Tuning a nanobody against an acyl carrier protein

The target is an acyl carrier protein from Stutzerimonas: MDQAQIRHIALDALQHIAPEIDMETLRPDRLLRDEVDLDSMDWLRYIAALHQQLGVNIPEADYQLLTSIDAVVAYLHDRLQEQPRIGG

The starting binder is a 121-residue nanobody: QWQLVESGGGLVQAGGSLRLSCTASGFPVSSQMMGWYRQTAGNEREWVAFIFVAGVTVYADSVEGRFTISRDNAKNTVYLQMNSLKPEDTAVYYCAANVYGRGYSGPSYYWGQGTPVTVSS

Folding the sequences together gives this model.
Amino acid sequence: MDQAQIRHIALDALQHIAPEIDMETLRPDRLLRDEVDLDSMDWLRYIAALHQQLGVNIPEADYQLLTSIDAVVAYLHDRLQEQPRIGG
Amino acid sequence: QWQLVESGGGLVQAGGSLRLSCTASGFPVSSQMMGWYRQTAGNEREWVAFIFVAGVTVYADSVEGRFTISRDNAKNTVYLQMNSLKPEDTAVYYCAANVYGRGYSGPSYYWGQGTPVTVSS
């Protein structure tokens, strides 16, 4: 799955959680907390939607890395890479 | 085997700069999510900066605008340029590679030995 496909899924999930967001003006390189007004429940629903759609379970320790849409896409893309081989 | 070796730490005056280096062996730095963490005595390691495989970078609020993470794939090295240093930046700095399997089954971090940084007032 390439980054463009992941980006589409990530933005679609965000719009579903917060339908008031204008996707044409959302700045993907800016802090999500500055771009959208998500409460803690909305944030958890977003994480759950990404898990449901992409199969990536995001540990709580990694939530702080998800600072922008660009960061979310990069994180998910990296998590979807082939698993390192462990002991044949 | 996979190894991370940090260097570049030392003693520096407040307002000064340091560049930390993390040289990897056993894997290309371009193939893994890489970052820097720091730790003061008696506390847990604190995230500082991270660079994703595609080159997107993210920073903790406390260092945003002062620190820059980058990598040089030819030297297999990740850097942390630390400018406008403050006494509260004093810590042992650790390089990390964040390794995950397909699906979540227990992620693990590879850590370097750490390089101490002291910022005097």
């Amino acid at each position: 799955m390439d980054q463009a496909q992941i980006r589409h899924i990530a933005l679609d999930a965000l719009q579903h959680i917060a339908p008031e967001i204008d996707m044409e003006t959302l700045r993907p390189d800016r802090l999500l907390r500055d771009e959208v007004d998500l409460d803690s429940m909305d944030w958890l629903r977003y994480i759950a939607a990404l898990h449901q759609q992409l199969g990536v379970n995001i540990p709580e320790a990694d939530y702080q890395l998800l600072t922008s849409i660009d960061a979310v896409v990069a994180y998910l893309h990296d998590r979807l890479q082939e698993q390192p081989r462990i002991g044949g | 085997q996979w190894q991370l070796v940090e260097s570049g730490g030392g003693l520096v005056q407040a307002g000064g700069s340091l560049r930390l280096s993390c040289t990897a062996s056993g894997f290309p730095v371009s193939s893994q999510m890489m970052g820097w963490y720091r730790q003061t005595a008696g506390n847990e390691r604190e995230w500082v900066a991270f660079i994703f495989v595609a080159g997107v970078t993210v920073y903790a609020d406390s260092v945003e605008g002062r620190f820059t993470i980058s990598r040089d794939n030819a030297k297999n090295t990740v850097y942390l340029q630390m400018n406008s240093l403050k006494p509260e930046d004093t810590a042992v700095y650790y390089c990390a590679a964040n390794v995950y399997g397909r699906g979540y089954s227990g992620p693990s971090y590879y850590w370097g030995q750490g390089t101490p940084v002291t910022v005097s007032s």

The site is largely helical. Binder Trp47 and Phe50 rest on target Leu65, while binder Met33, Phe52, Val53 and Val56 cover the target helix spanning Asp70 to Arg79. Binder Asp61 forms a salt bridge with target Arg33, and binder Tyr100 and Tyr109 hydrogen-bond to target Asp62.

Every structure here, and every gain, loss or tie, is a computational estimate rather than a measurement. Numbering runs sequentially along each chain, without an antibody scheme. Each round compares a substitution in the binder with the reference, the best design so far.

1. Q: Is binding enhanced by changing Met33 to Gln in CDR1? A: No, it is predicted to diminish. Methionine lies against target Tyr75, Asp78 and Arg79, whereas glutamine loses Arg79. A polar amide probably suits this ring and these side-chain carbons less well than a flexible, hydrophobic thioether. Met33 stays.

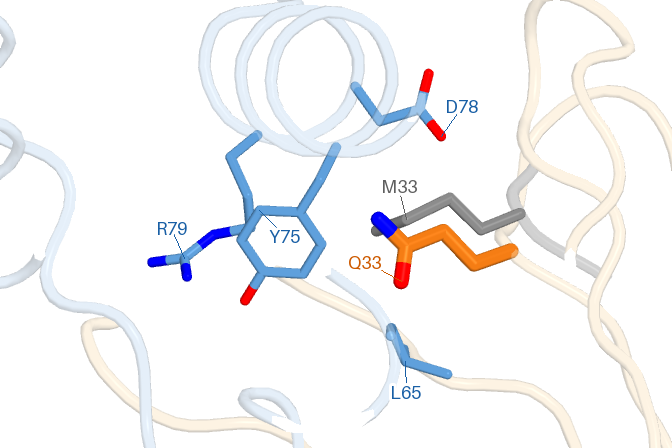
Met33 to Gln, with the old side chain gray, the new one orange, and target Leu65, Tyr75, Asp78 and Arg79 blue. These views use one predicted model apiece and draw its polar contacts as dashes; the text follows the consensus of the predictions, so the two can differ.

2. Q: Does Phe52 to Tyr, in CDR2, gain or lose affinity? A: It loses a great deal of predicted affinity. Phenylalanine sits on target Ala71, Ala74 and Tyr75, but the tyrosine variant cannot be placed reliably. This nonpolar patch may offer the added hydroxyl neither room nor a partner.

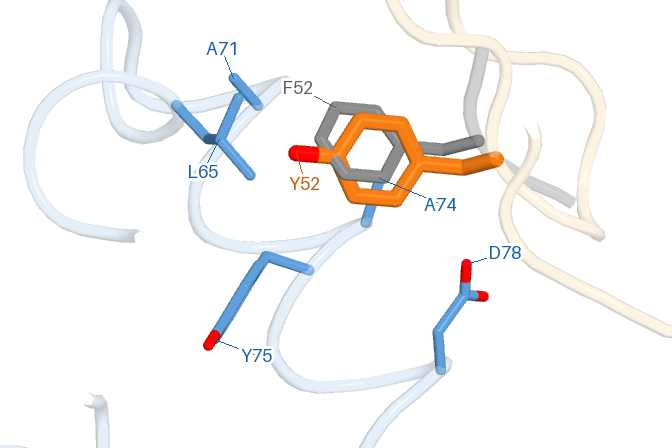
Phe52 to Tyr, with target Leu65, Ala71, Ala74, Tyr75 and Asp78.

3. Q: Would Tyr100 to Trp, in CDR3, give me a better binder? A: Yes, a better one by prediction. Tyrosine contacts target Pro59 and Arg79 and hydrogen-bonds to Asp62; tryptophan instead covers target Asp78, Arg79 and Gln83. Binder Gln32 also gains a hydrogen bond to target Gln83, and binder Val99 and Tyr110 meet target Ile86. The broader ring and the hold on the target's C-terminal tail seem to outweigh the lost bond. Trp100 enters the reference.

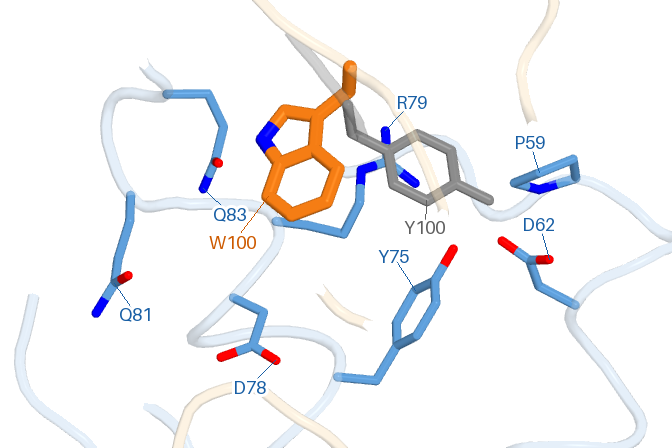
Tyr100 to Trp, with target Pro59, Asp62, Asp78, Arg79 and Gln83.

4. Q: Does Ser105 to Tyr, in CDR3, help or hurt? A: It hurts modelled binding badly. Neither residue holds a lasting contact with the target, yet binder Trp2 leaves target Ile86, and binder Gln32 loses its bond to target Gln83. Direct contacts cannot explain this, though the bulky ring might reshape the loop.

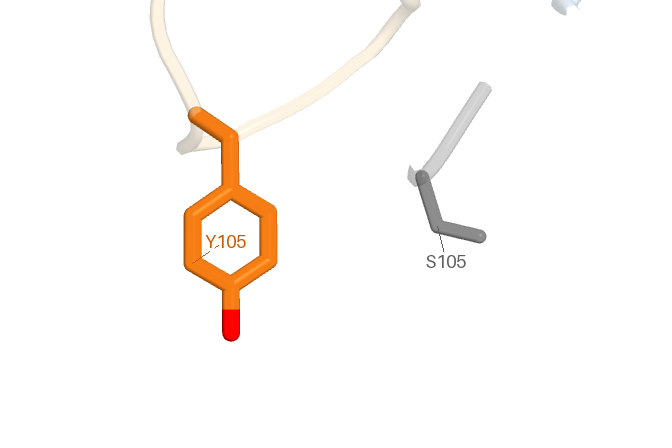
Ser105 to Tyr, with the old binder overlaid on the new pose and no target residue near enough to draw.

5. Q: Is Val56 to Ala, in CDR2, a good or bad idea for binding? A: Bad; computed binding drops sharply. Valine leans on target Ala74, and the alanine variant has no dependable bound arrangement. With so small a partner, the binder probably has to supply the bulk.

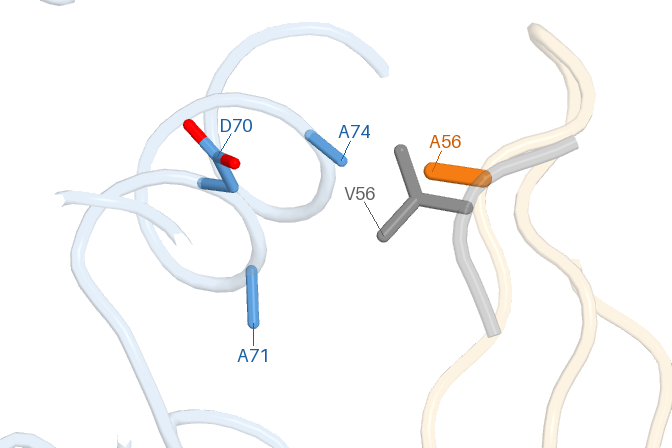
Val56 to Ala, with target Asp70, Ala71 and Ala74.

6. Q: Is binding enhanced by Gly101 to Gln in CDR3? A: No, it is expected to weaken. Glycine only grazes target Gln83. Glutamine adds a hydrogen bond to the backbone of target Pro84, but binder Tyr110 comes off target Ile86. The new bond apparently fails to repay the lost packing or glycine's flexibility.

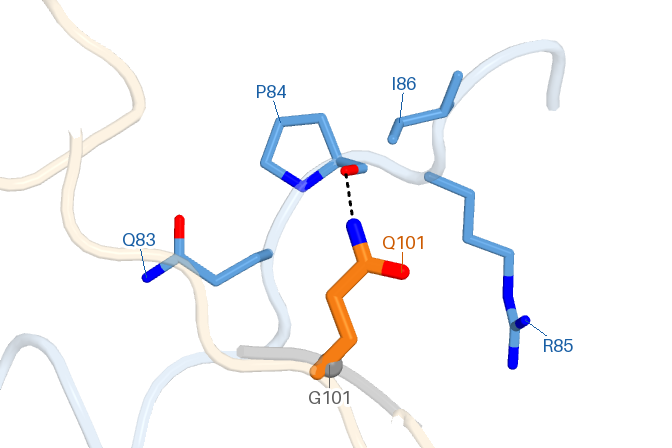
Gly101 to Gln, with target Gln83, Pro84, Arg85 and Ile86.

7. Q: Does Phe52 to Val gain or lose affinity? A: Predicted affinity falls steeply. The variant's placement is uncertain, so its contacts are unknown. Valine is hydrophobic, but is probably too short to span target Ala71, Ala74 and Tyr75 as the ring does.

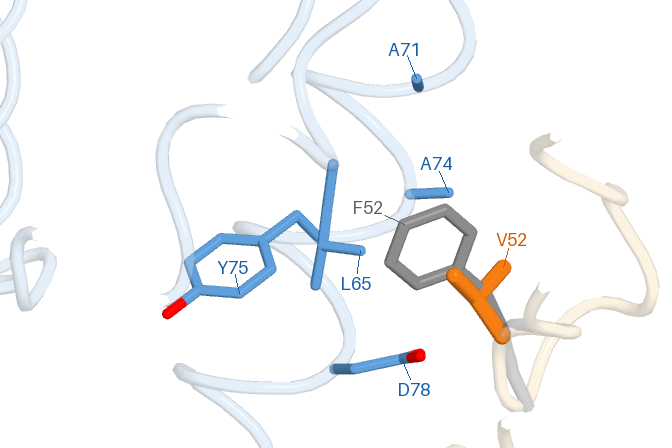
Phe52 to Val, overlaid on the earlier design's pose, with target Leu65, Ala71, Ala74, Tyr75 and Asp78.

8. Q: Would Val58 to Leu, in CDR2, give me a better binder? A: No, it is modelled as a far worse one. Valine merely brushes target Leu65, Thr67 and Ala71, and with leucine no trustworthy complex emerges. A light contact need not mean spare room, and the longer side chain may crowd the interface.

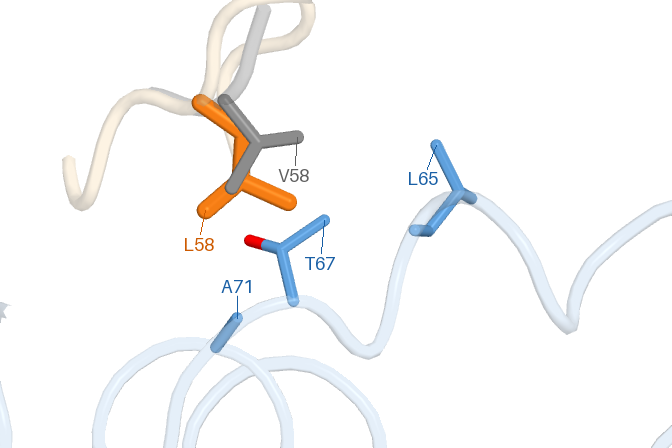
Val58 to Leu, with target Leu65, Thr67 and Ala71.

9. Q: Does Val53 to Arg, in CDR2, help or hurt? A: It helps predicted binding. Arginine keeps valine's packing and backbone hydrogen bond with target Asp78 and also reaches target Gln81. Length is the likely benefit. Positive charge may suit this acidic neighborhood too, although no salt bridge appears. Arg53 joins Trp100 in the reference.

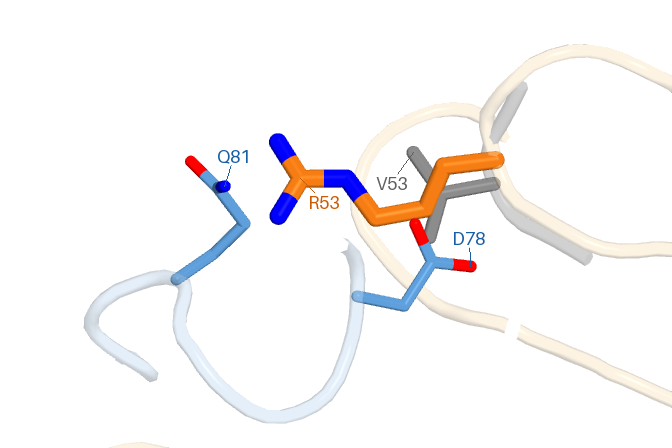
Val53 to Arg, with target Asp78 and Gln81.

10. Q: Tyr104 to His, in CDR3: good idea or bad? A: Neither, really; computed binding holds about steady. Neither ring engages the target consistently, so there is presumably little to gain or lose. The reference keeps Tyr104.

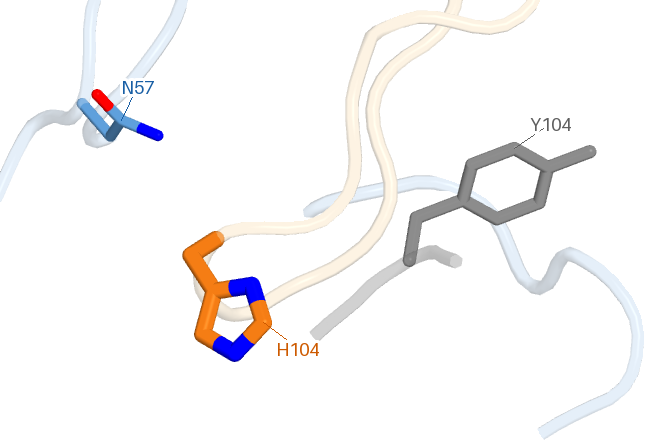
Tyr104 to His, with target Asn57 and the old binder overlaid on the new pose.

11. Q: Is binding enhanced by Asn98 to Leu in CDR3? A: No, it is predicted to be greatly diminished. Asparagine skims target Asp62, Arg79 and Gln83, while leucine skims target Asp62 and Leu65. Binder Phe52 and Val56 pick up target Asp78 and Asp70, respectively, but binder Met33 loses target Arg79, and binder Tyr109 loses its bond to target Asp62. A greasy side chain may disturb this charged pocket.

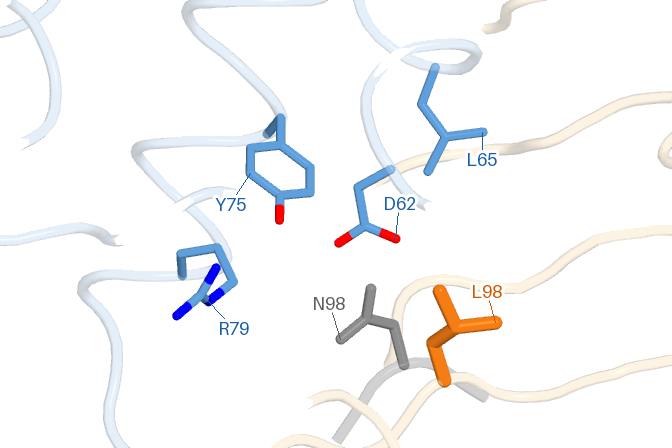
Asn98 to Leu, with target Asp62, Leu65, Tyr75 and Arg79.

12. Q: Does Val99 to Leu, in CDR3, gain or lose affinity? A: Neither; expected affinity is essentially unchanged. In the current reference, valine makes only glancing contact with target Gln83 and Ile86. Leucine settles against that isoleucine, but the fuller contact brings no clear benefit, and Val99 stays.

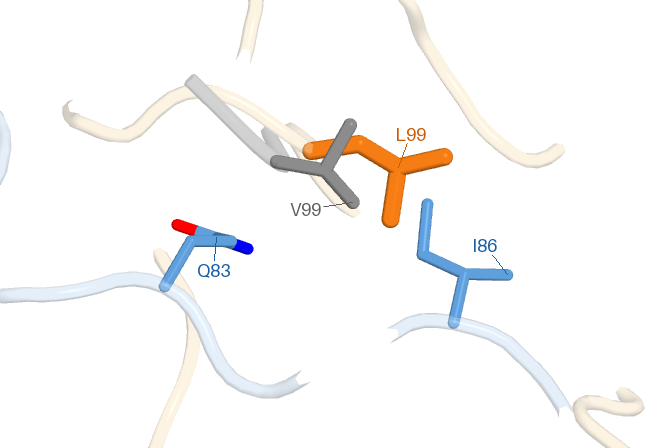
Val99 to Leu, with target Gln83 and Ile86.

13. Q: Would Tyr109 to Thr, in CDR3, give me a better binder? A: No, the prediction is a worse one. Tyrosine presses against target Asp62 and hydrogen-bonds to it, whereas threonine makes no stable contact, probably because its hydroxyl falls short. The binder shifts: its Val56 gains target Asp70, but its Met33 loses target Tyr75 and Arg79, and its Arg53 loses target Gln81.

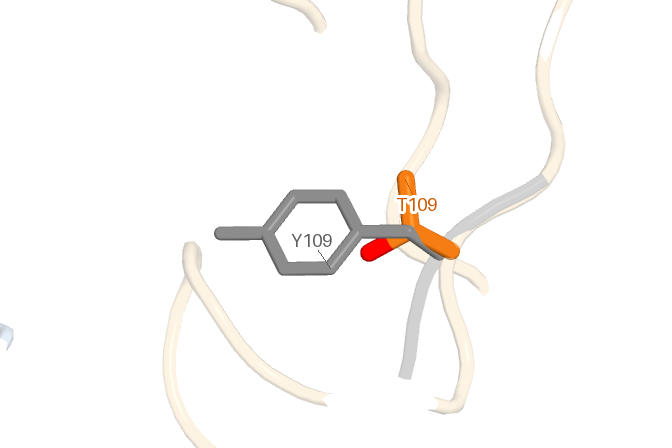
Tyr109 to Thr, with the old binder overlaid on the new pose and no target residue near enough to draw.

14. Q: Does Gln32 to Leu, in CDR1, help or hurt? A: It helps modelled binding. A hydrogen bond to target Gln83 gives way to packing against target Gln83 and Pro84. Binder Phe27 and Ser31 also close onto that proline, and binder Trp2 meets target Arg85. Nonpolar contact around the proline ring seems worth more than the bond. Leu32 enters the reference.

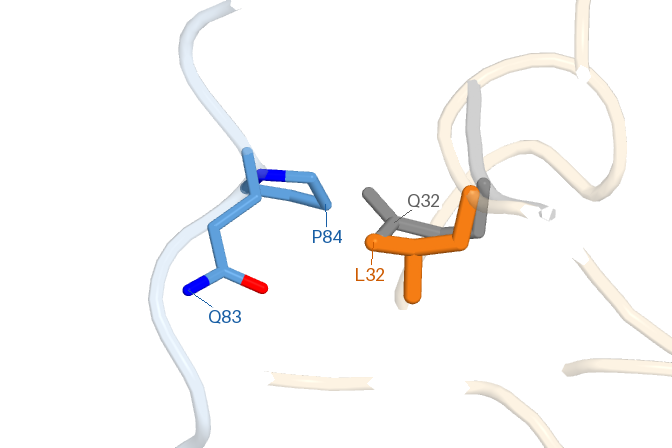
Gln32 to Leu, with target Gln83 and Pro84.

15. Q: Is Phe52 to Gly a good or bad idea? A: Bad; predicted binding drops heavily. Glycine removes the ring that now covers target Ala71, Ala74, Tyr75 and Asp78, and the variant finds no convincing fit. It probably leaves a gap in the middle of the interface.

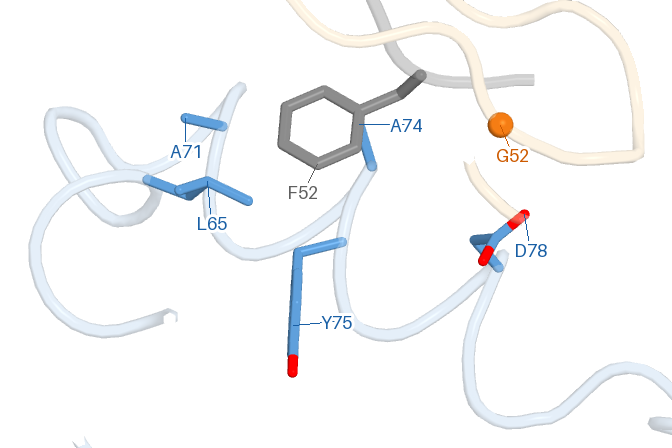
Phe52 to Gly, with target Leu65, Ala71, Ala74, Tyr75 and Asp78.

16. Q: Is binding enhanced by Phe50 to Val in CDR2? A: No, computed binding is essentially unaltered. Both side chains contact target Leu65, which suggests that a smaller hydrophobe suffices. Binder Asn98 loses a hydrogen bond to target Asp62, and binder Trp100 parts from target Asp78, at no evident net cost. Phe50 stays.

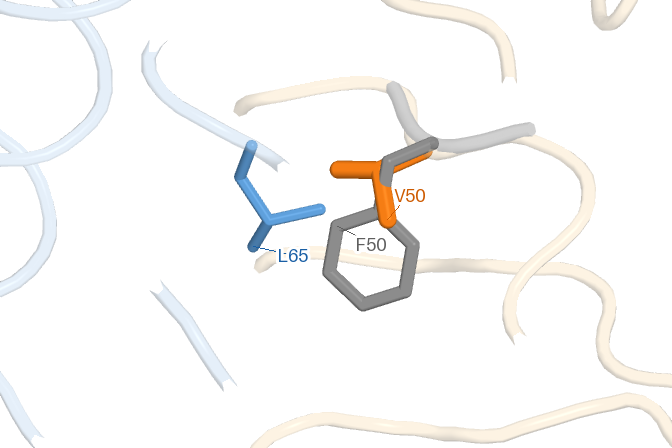
Phe50 to Val, with target Leu65.

17. Q: Does Arg53 to His gain or lose affinity? A: It loses predicted affinity by a wide margin. Histidine retains the packing and backbone bond with target Asp78, but gives up target Gln81 and a hydrogen bond to the backbone of target Glu82. Like valine, it seems to lack arginine's reach, and it is usually uncharged as well.

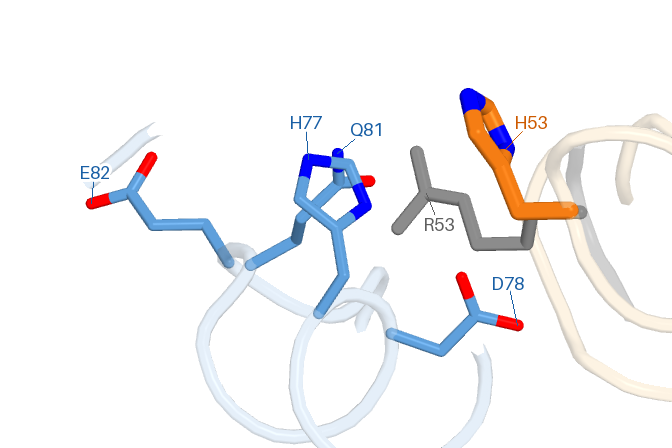
Arg53 to His, with target His77, Asp78, Gln81 and Glu82.

The best design combines Gln32 to Leu, Val53 to Arg and Tyr100 to Trp. It is predicted to bind far better than the start, and its interface is modelled with confidence.

Its sequence is: QWQLVESGGGLVQAGGSLRLSCTASGFPVSSLMMGWYRQTAGNEREWVAFIFRAGVTVYADSVEGRFTISRDNAKNTVYLQMNSLKPEDTAVYYCAANVWGRGYSGPSYYWGQGTPVTVSS

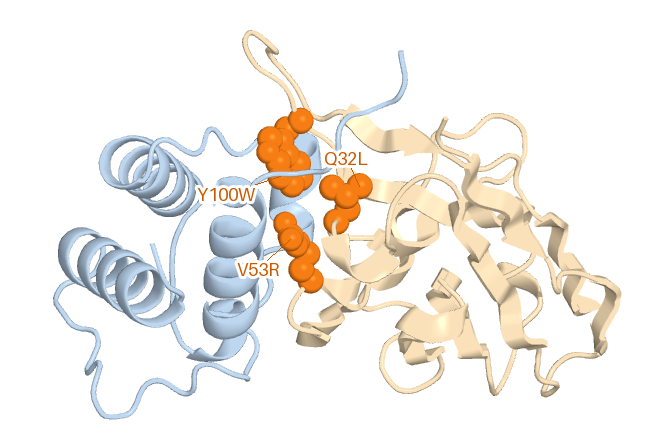
The final complex, with the target pale blue, the binder pale orange and the substituted side chains as orange spheres.

What does this target want? The predictions favor close nonpolar packing on the helix around target Ala71, Ala74 and Tyr75, supplied by binder Phe52, Val56 and Met33. Position 52 calls for phenylalanine over tyrosine, valine or glycine, whereas position 50 accepts a smaller hydrophobe. Beside target Asp62, they favor the hydrogen-bonding side chains of binder Asn98 and Tyr109. Binder Trp47 and Asp61 also remain in the interface, though their importance is untested.

Toward the target's tail, the predictions favor reach and surface: a long arginine at binder position 53 for target Gln81 and Glu82, a broad tryptophan at 100 for target Arg79 and Gln83, and a nonpolar leucine at 32 for target Pro84. They disfavor glutamine at binder position 33 or 101, shortening 53, 56 or 109, leucine at 58 or 98, and tyrosine at 105, even though that position lies off the interface.